Designing a minibinder for GTP cyclohydrolase 1

An arginine on a helix beside a β-sheet is the landmark of this site on the target, GTP cyclohydrolase 1 from Listeria welshimeri serovar 6b. Every structure and binding effect described here comes from computation, not measurement.

Target sequence: MEQIDKQKIADAVKVILEAVGENPEREGLIDTPMRVARMYEEVFSGLKKDPSIHFDTIFAEQHEELVLVKDIRFSSMCEHHLVPFFGVAHVAYLPQNGRVAGLSKLARVVDDVSKRPQLQERITTTVAEIMMDKLKPLGVMVIMEAEHMCMTIRGVNKPGTKTITSAVRGAFKNDDKLRSEVLALIKHN

Starting binder, 65 residues: GVRDLVFSLDGEDEEENVEELRRLMREFFDSDDDEVDITIHIDGDVADRFLDLFYEELARLASRR

Backbone model:
Amino acid sequence: MEQIDKQKIADAVKVILEAVGENPEREGLIDTPMRVARMYEEVFSGLKKDPSIHFDTIFAEQHEELVLVKDIRFSSMCEHHLVPFFGVAHVAYLPQNGRVAGLSKLARVVDDVSKRPQLQERITTTVAEIMMDKLKPLGVMVIMEAEHMCMTIRGVNKPGTKTITSAVRGAFKNDDKLRSEVLALIKHN
Amino acid sequence: GVRDLVFSLDGEDEEENVEELRRLMREFFDSDDDEVDITIHIDGDVADRFLDLFYEELARLASRR
């Protein structure tokens, strides 16, 4: 993985602190620029990754039933203001031709796409499109539910607001029983 | 071909907003497009109730096809 330029980030953060009228040399802020740089290394770690590689290994299985991984926790940074949003993703597909991915790979794709400057709807559609292309399933359904910090702490000032996004492909668009099965499984604990 | 449904609920027009949600979701799933993308913004005051409603309406449309 190619390393991001943490010193450049820290220098920029110091400039931001000065621009808002703070003293970046005060005790509470002296280490803040490098703390932010280290945080950005983590929260933007998906930028240098190709998320589609998680499906380069496909198992040949006699499994043609619905696959669902639910409650995948995710967080991301909204590209408008670099403010976090976070929540859960539910990812389902209907395999065909015996092509099945390891279950952890569904969570890793979500993670790699999310750890970038993003829009929630783009994460949702990008995950669905990668799965359609690489797994070649009969269909994919991705649902994401998230709280956006820009809605909680600025702008509209409405804590608890949620944004739901869904991408529906192939069999899940056309097979009502399949959608009903996924939704029942998501709500069943 | 994707079509976004962007829908915000307020508590005062709940019945009308539920009917609008039903109408728009049916339009999306009845279309000739082979892809459906949905985005819904839910007010924090009513988020849990309308999250349940969203899942119920998606399932209801499935059963009516």
């Amino acid at each position: 993985m190619e390393q991001i330029d943490k010193q450049k980030i820290a220098d920029a953060v110091k400039v931001i602190l000065e621009a808002v009228g703070e003293n970046p040399e005060r005790e509470g802020l002296i280490d803040t620029p490098m703390r932010v740089a280290r945080m950005y290394e983590e929260v933007f770690s998906g930028l240098k990754k190709d998320p589609s590689i998680h499906f380069d290994t496909i198992f040949a299985e006699q499994h043609e039933e619905l696959v669902l991984v639910k409650d995948i926790r995710f967080s991301s940074m909204c590209e408008h203001h670099l403010v976090p949003f976070f929540g859960v993703a539910h990812v389902a597909y209907l395999p065909q031709n015996g092509r099945v991915a390891g279950l952890s790979k569904l969570a890793r794709v979500v993670d790699d796409v999310s750890k970038r400057p993003q829009l929630q709807e783009r994460i949702t559609t990008t995950v669905a499109e990668i799965m359609m292309d690489k797994l070649k399933p009969l269909g994919v359904m991705v649902i994401m539910e998230a709280e956006h910090m820009c809605m909680t702490i600025r702008g509209v000032n409405k804590p608890g607001t949620k944004t739901i996004t869904s991408a529906v492909r192939g069999a899940f668009k056309n097979d009502d029983k399949l959608r009903s099965e996924v939704l029942a499984l998501i709500k069943h604990n | 071909g994707v079509r976004d449904l962007v829908f915000s609920l307020d508590g005062e027009d709940e019945e009308e907003n539920v009917e609008e949600l039903r109408r728009l979701m049916r339009e999306f799933f009845d279309s000739d497009d082979d892809e459906v993308d949905i985005t819904i913004h839910i007010d924090g005051d009513v988020a849990d109730r309308f999250l349940d409603l969203f899942y119920e309406e998606l399932a209801r449309l499935a059963s009516r096809r």

Each candidate mutates the reference, meaning the best design so far. Residues belong to the binder unless marked as the target's.

Problem 1. The starting design cannot be placed reliably on the target. What is the predicted verdict on D37→N and I40→V, both in the second strand: tighter, looser or the same binding?

Solution. Tighter, so this becomes the reference. N37 rests against target T125 and hydrogen-bonds to target R169, while V40 pairs backbones with target I164. The strand appears to extend the target's sheet, though neither mutation can be credited alone.

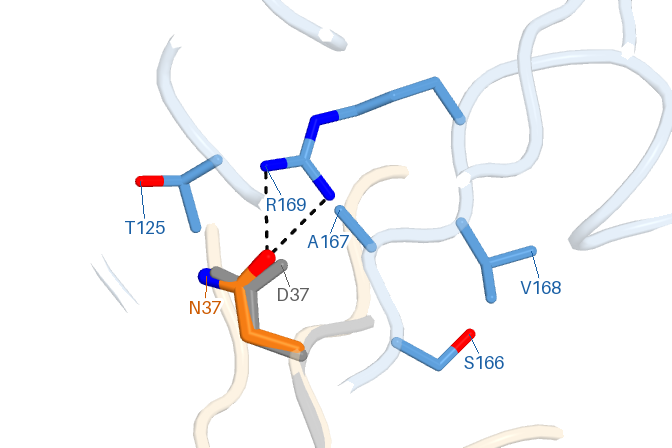
D37→N with target T125 and S166 through R169, showing the old side chain gray, the new one orange and target residues blue. In every panel, a dashed line is a polar contact in that particular model; the text goes by what most predictions agree on, which may be fewer bonds.

Problem 2. E20 has no stable target contact, D30 grazes target K173, loop residue E33 makes a backbone hydrogen bond to that lysine in its original form, D33, and second-helix L51 lies against target E145 and I164. Do E20→K, D30→E, D33→E and L51→T damage the interface?

Solution. No, predicted binding benefits, and all four carry forward. T51 meets target K162 and I164, E33 keeps the bond, and K20 and E30 make no lasting contact. Threonine may suit this partly charged patch better than leucine.

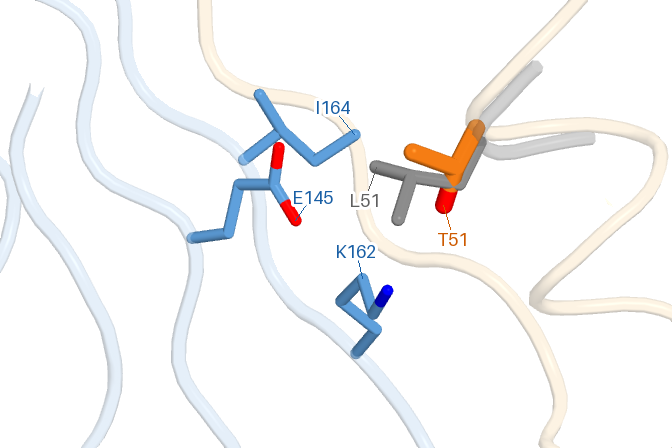
L51→T with target E145, K162 and I164.

Problem 3. Strand residue I38 pairs backbones with target S166. Y55, in the second helix, contacts target I143, L183 and K187 and hydrogen-bonds to target E145. Would I38→S with Y55→T change predicted binding?

Solution. Yes, it is far weaker, and the reference stays. No reliable binding arrangement remains. Two small polar replacements probably remove hydrophobic packing from the interface, the binder's core or both.

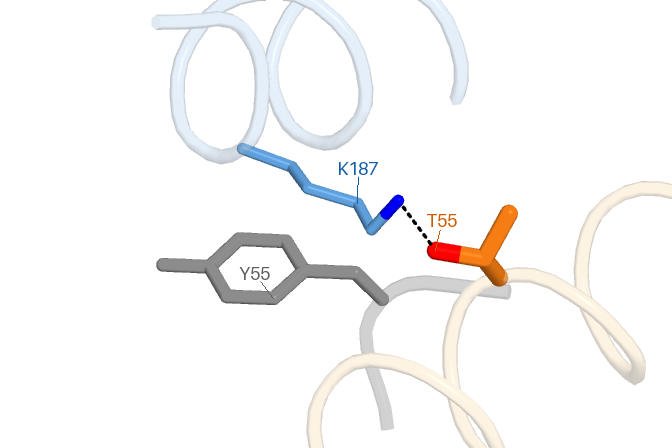
Y55→T with target K187, the old binder overlaid on the new pose.

Problem 4. First-helix K20 has no stable target contact, and loop residue E33 makes a backbone hydrogen bond to target K173. Might K20→E with E33→D be expected to bind more poorly?

Solution. No, predicted binding is similar, and neither is kept. D33 makes the same backbone bond. Since these reversions cost little, the gain in candidate 2 probably comes from L51→T, D30→E or both.

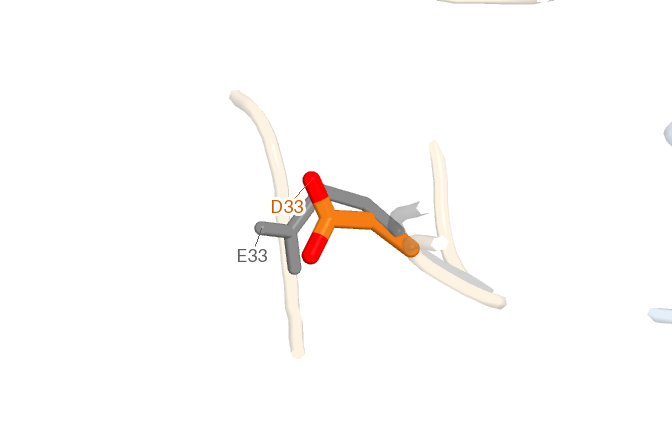
E33→D, with no target residue close enough to draw.

Problem 5. V40 pairs backbones with target I164, and loop residue L61 makes a backbone hydrogen bond to target R179. Give a verdict on V40→I with L61→G: tighter, looser or the same?

Solution. Tighter in the prediction, and both are kept. I40 preserves the pairing. G61 only brushes target R179, which gains a backbone bond from A59. Glycine's flexibility may help the helix end settle, but its effect is not isolated.

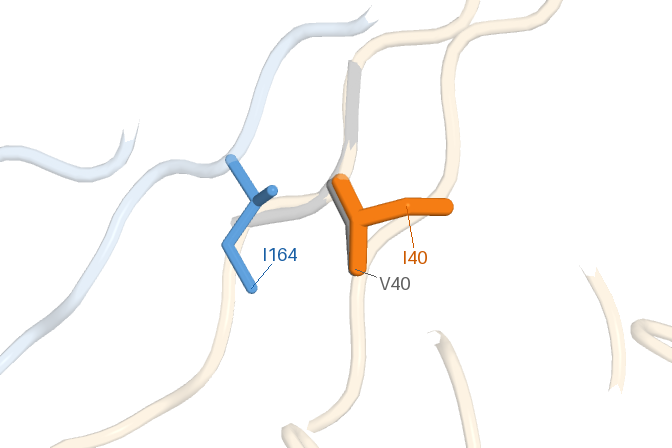
V40→I with target I164.

Problem 6. V6 and S8 in the first strand and F50 in the second helix lack stable target contacts. Do V6→D, S8→R and F50→A harm the interface?

Solution. Yes, predicted binding suffers, so they are dropped. D6 brings negative charge near target E121, and R8 merely grazes target M151. Charge repulsion or a loosened binder core could be responsible.

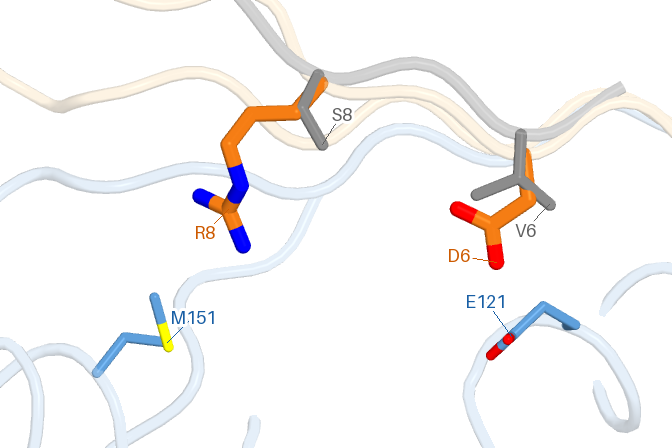
V6→D and S8→R with target E121 and M151.

Problem 7. Second-helix L58 nestles against target M141, I143 and L183 and makes a backbone bond to target R179, which G61 brushes. Would L58→A with G61→E bind any differently from the reference?

Solution. Yes, more weakly in the model, and neither is kept. A58 scarcely reaches target L183, and E61 finds no lasting partner. Alanine is probably too short to cover this hydrophobic patch.

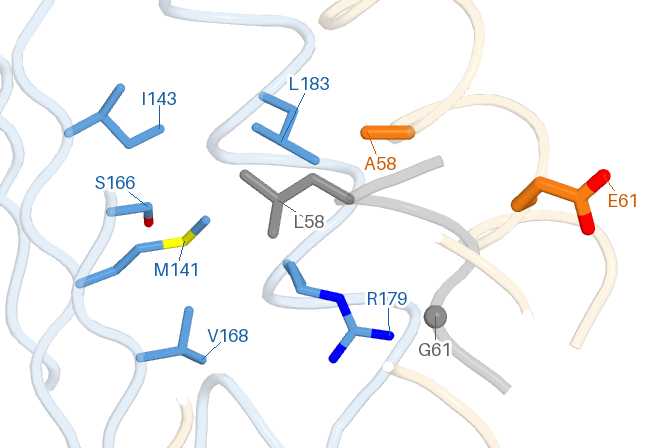
L58→A and G61→E with target M141, I143, R179 and L183.

Problem 8. First-helix F29 contacts target V168, K173 and R179. Along the second strand, N37 engages target T125 and R169, H41 hydrogen-bonds to target T163, and I42 pairs with target K162. Might F29→I, N37→S, H41→L and I42→W together bind more poorly?

Solution. Yes, far poorer binding is expected, and the reference stands. The binder shifts, I29 retains only target R179, and the hydrogen bonds at 37, 41 and 42 disappear. Disrupted strand pairing is a likely cause, with no single mutation identifiable as the culprit.

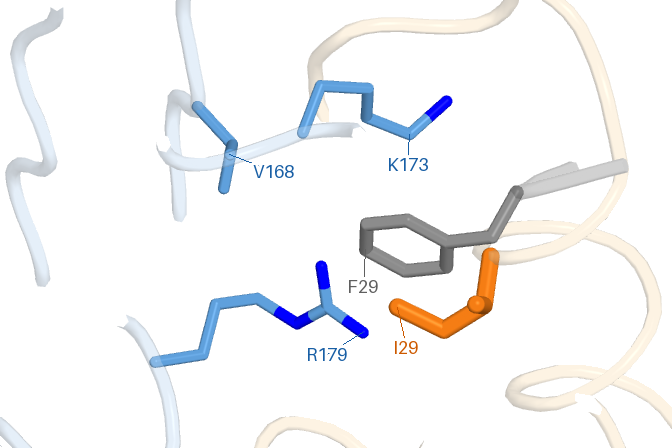
F29→I with target V168, K173 and R179.

Problem 9. Strand residue V36 makes backbone bonds to target V168 and R169 and leans on target K173. Is binding with V36→L predicted to be tighter, looser or the same?

Solution. Slightly tighter, and L36 joins the reference. Its partners are unchanged, so the contacts do not explain this small gain.

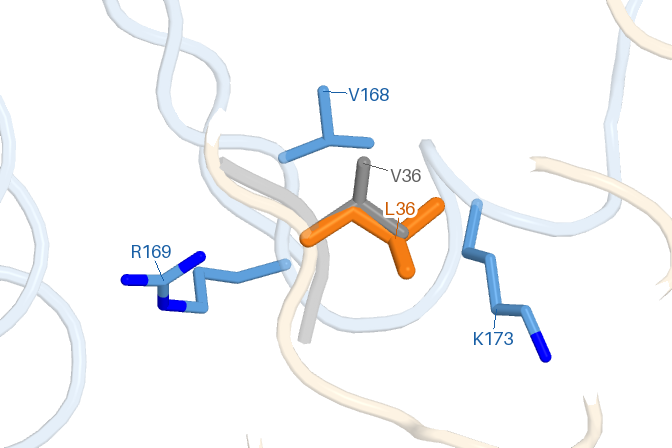
V36→L with target V168, R169 and K173.

Problem 10. L58 lies against target M141 and I143, A59 against target S180, and both make backbone bonds to target R179. Do L58→Y and A59→W damage the interface?

Solution. Yes, predicted binding suffers greatly, and both are discarded. Y58 adds a hydrogen bond to target S166, and W59 spreads over target S180, L183 and A184. However, positions 58 to 60 lose their backbone bonds to target R179, suggesting that the bulky rings displace the helix end.

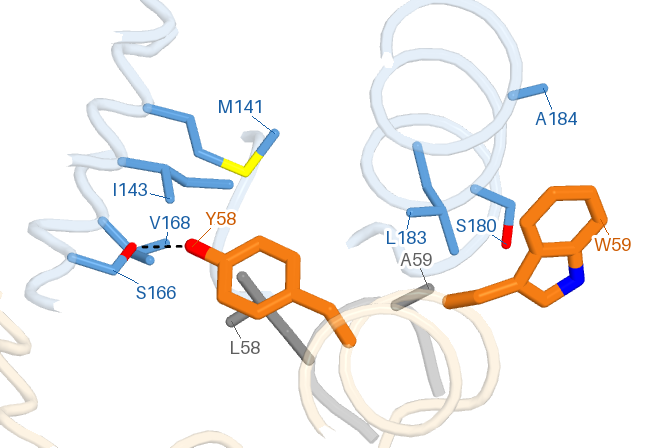
L58→Y and A59→W with target M141, I143, S166, S180, L183 and A184.

Problem 11. L36 engages target V168, R169 and K173, while Y55 engages target I143, E145 and L183. Would L36→F with Y55→A alter predicted binding?

Solution. Yes, it is far weaker, and the reference stays. F36 keeps leucine's contacts, but A55 only grazes target L183. Losing tyrosine's ring and its hydrogen bond to target E145 is the likelier cause, consistent with candidate 3.

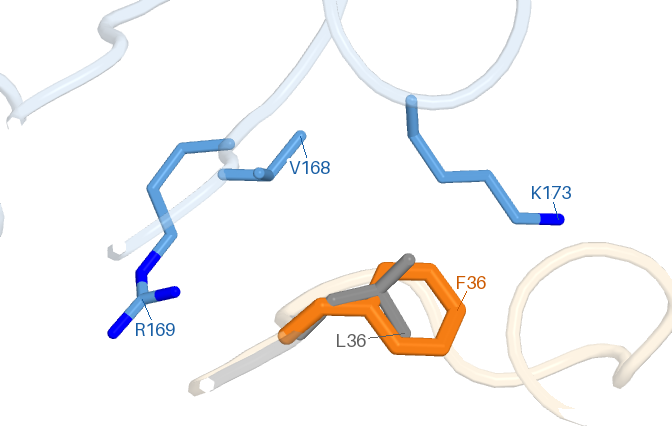
L36→F with target V168, R169 and K173.

Problem 12. I40 pairs with target I164, loop residue G44 skims target P159 through T161, and second-helix R49 has no stable target contact. Might I40→V, G44→P and R49→D be expected to weaken binding?

Solution. No, modelled binding is similar, and none carries forward. V40 adds packing against target I164, and P44 fits along target K158 through T161. T51 loses target I164, which may offset these additions.

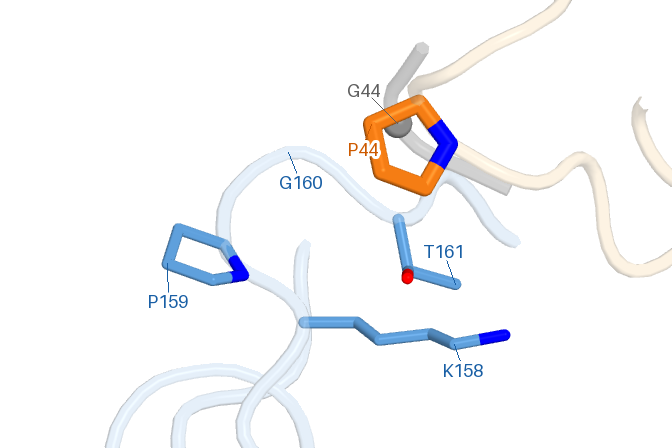
G44→P with target K158 through T161.

Problem 13. I40 in the strand and T51 in the helix both meet target I164. What is the verdict on I40→T with T51→D: tighter, looser or the same?

Solution. Far looser by prediction, with no dependable placement, so both are dropped. Added polarity probably suits target I164 poorly, and aspartate may also repel target E145.

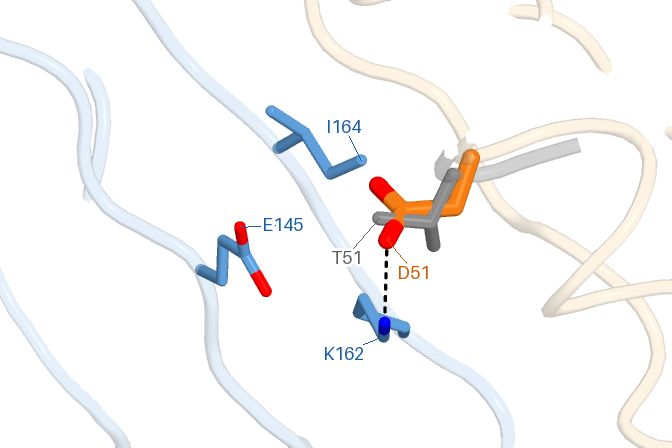
T51→D with target E145, K162 and I164.

Problem 14. N37 engages target T125 and R169, H41 bonds to target T163, and G44 skims the target loop around G160. Do N37→Q, H41→Y and G44→F hurt the interface?

Solution. Yes, predicted binding falls sharply, and the reference stands. The binder shifts: Q37 meets target T163 and T165, Y41 meets target M151, K158 and T161, and F44 has no lasting partner. D34 replaces L36 opposite target V168, suggesting that the strand slips out of register.

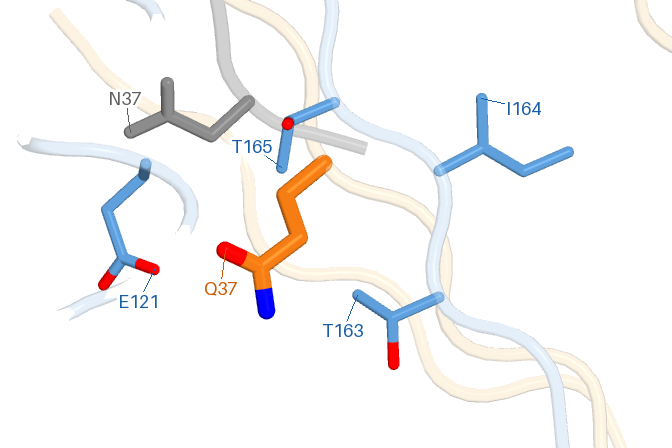
N37→Q with target E121 and T163 through T165, the old binder overlaid on the new pose.

Problem 15. Loop residue D43 forms a salt bridge with target K158. Would D43→Y bind any differently from the reference?

Solution. No, essentially no differently in the model, and D43 stays. Y43 rests on target T161, while D48 gains a salt bridge to target K162. The original bridge appears replaceable.

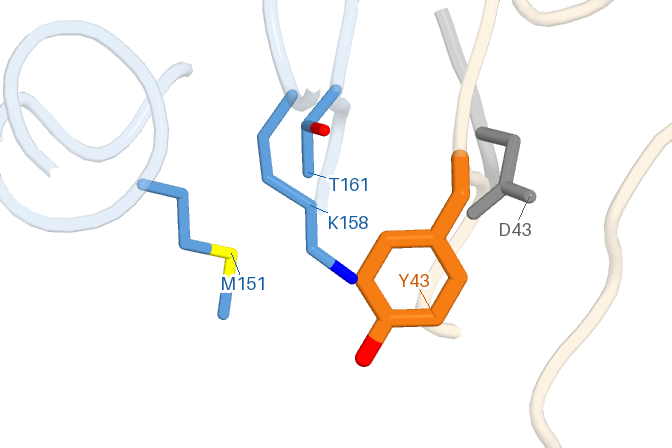
D43→Y with target M151, K158 and T161.

Problem 16. First-helix N17 lacks stable target contacts, I40 pairs with target I164, and G44 skims target P159 through T161. Might N17→M, I40→V and G44→P together bind more poorly?

Solution. No, better binding is expected, and all three are kept. V40 and P44 repeat their contacts from candidate 12, which carries R49→D instead of N17→M. M17 has no lasting target contact, so it may stabilize the fold, or D49 may mask a benefit in that earlier candidate.

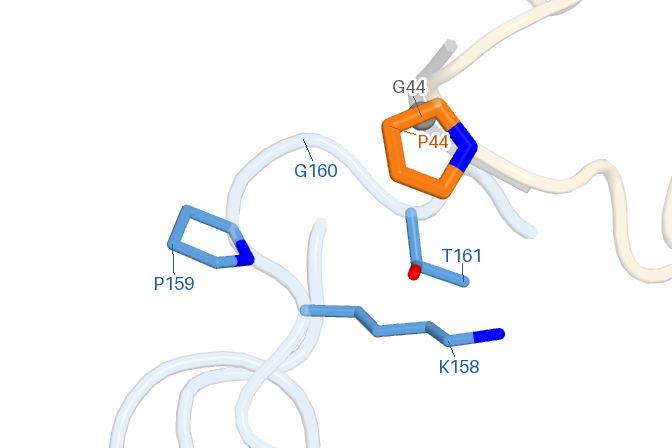
G44→P with target K158, P159, G160 and T161.

Problem 17. Loop residue S31 makes a backbone bond to target K173, and L36 engages target V168, R169 and K173. Give the predicted verdict on S31→E with L36→D: tighter, looser or the same?

Solution. Far looser, and neither is kept. Both positions lose target K173. D36 still bonds to target R169, but loses its pairing with target V168 and approaches target E129. Repulsion probably helps unseat this end of the strand.

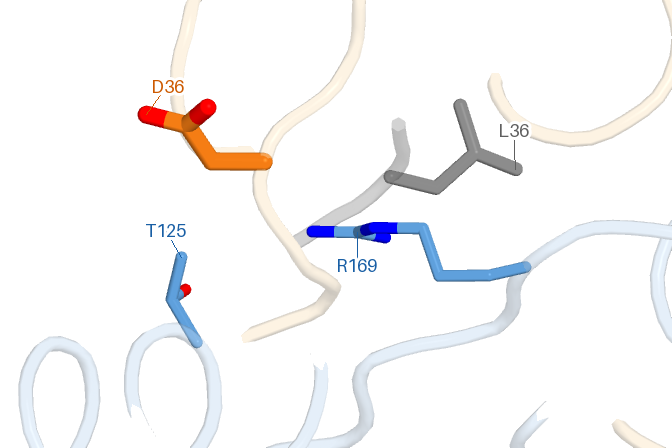
L36→D with target T125 and R169, the old binder overlaid on the new pose.

Problem 18. Neither F7 in the first strand nor F28 in the first helix holds a target contact. Do F7→L and F28→L damage the interface?

Solution. No, predicted binding benefits, and both are kept. Neither leucine steadily touches the target, though F29 gains contact with target K173. Internal repacking is plausible, but the contacts do not settle the cause.

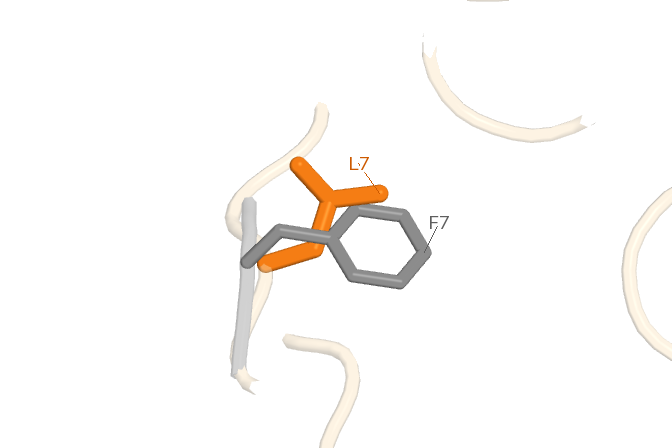
F7→L, with no target residue close enough to draw.

Candidate 18 is the overall best, predicted to bind far better than the start and with a confidently modelled interface. It carries F7→L, N17→M, E20→K, F28→L, D30→E, D33→E, V36→L, D37→N, I40→V, G44→P, L51→T and L61→G.

Final sequence: GVRDLVLSLDGEDEEEMVEKLRRLMRELFESDEDELNITVHIDPDVADRFTDLFYEELARGASRR

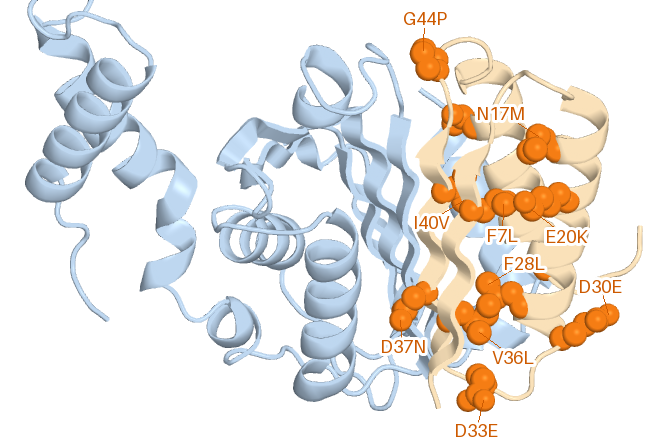
The final complex, with the target pale blue, the binder pale orange and side chains that differ from the start as orange spheres.

The predictions favor a binder that extends the target's sheet, pairing positions 36, 38, 40 and 42 with target V168, S166, I164 and K162. Aliphatic side chains suit these positions, with leucine slightly preferred to valine at 36 and either valine or isoleucine at 40. Between them, N37 and H41 supply side-chain hydrogen bonds. Alongside, the favored designs put aromatic F29 against target V168 and K173, small neutral T51 by target I164, and Y55 and L58 over the hydrophobic patch around target I143. Small residues at 59 and 61 accompany backbone bonding from the helix end to target R179.

Although mostly drawn from combined mutations, the predictions argue against acids near target E121, E129 or E145, polar replacements at 38 or 40, shrinking 55 or 58, and crowding the paired strand or helix end with large rings.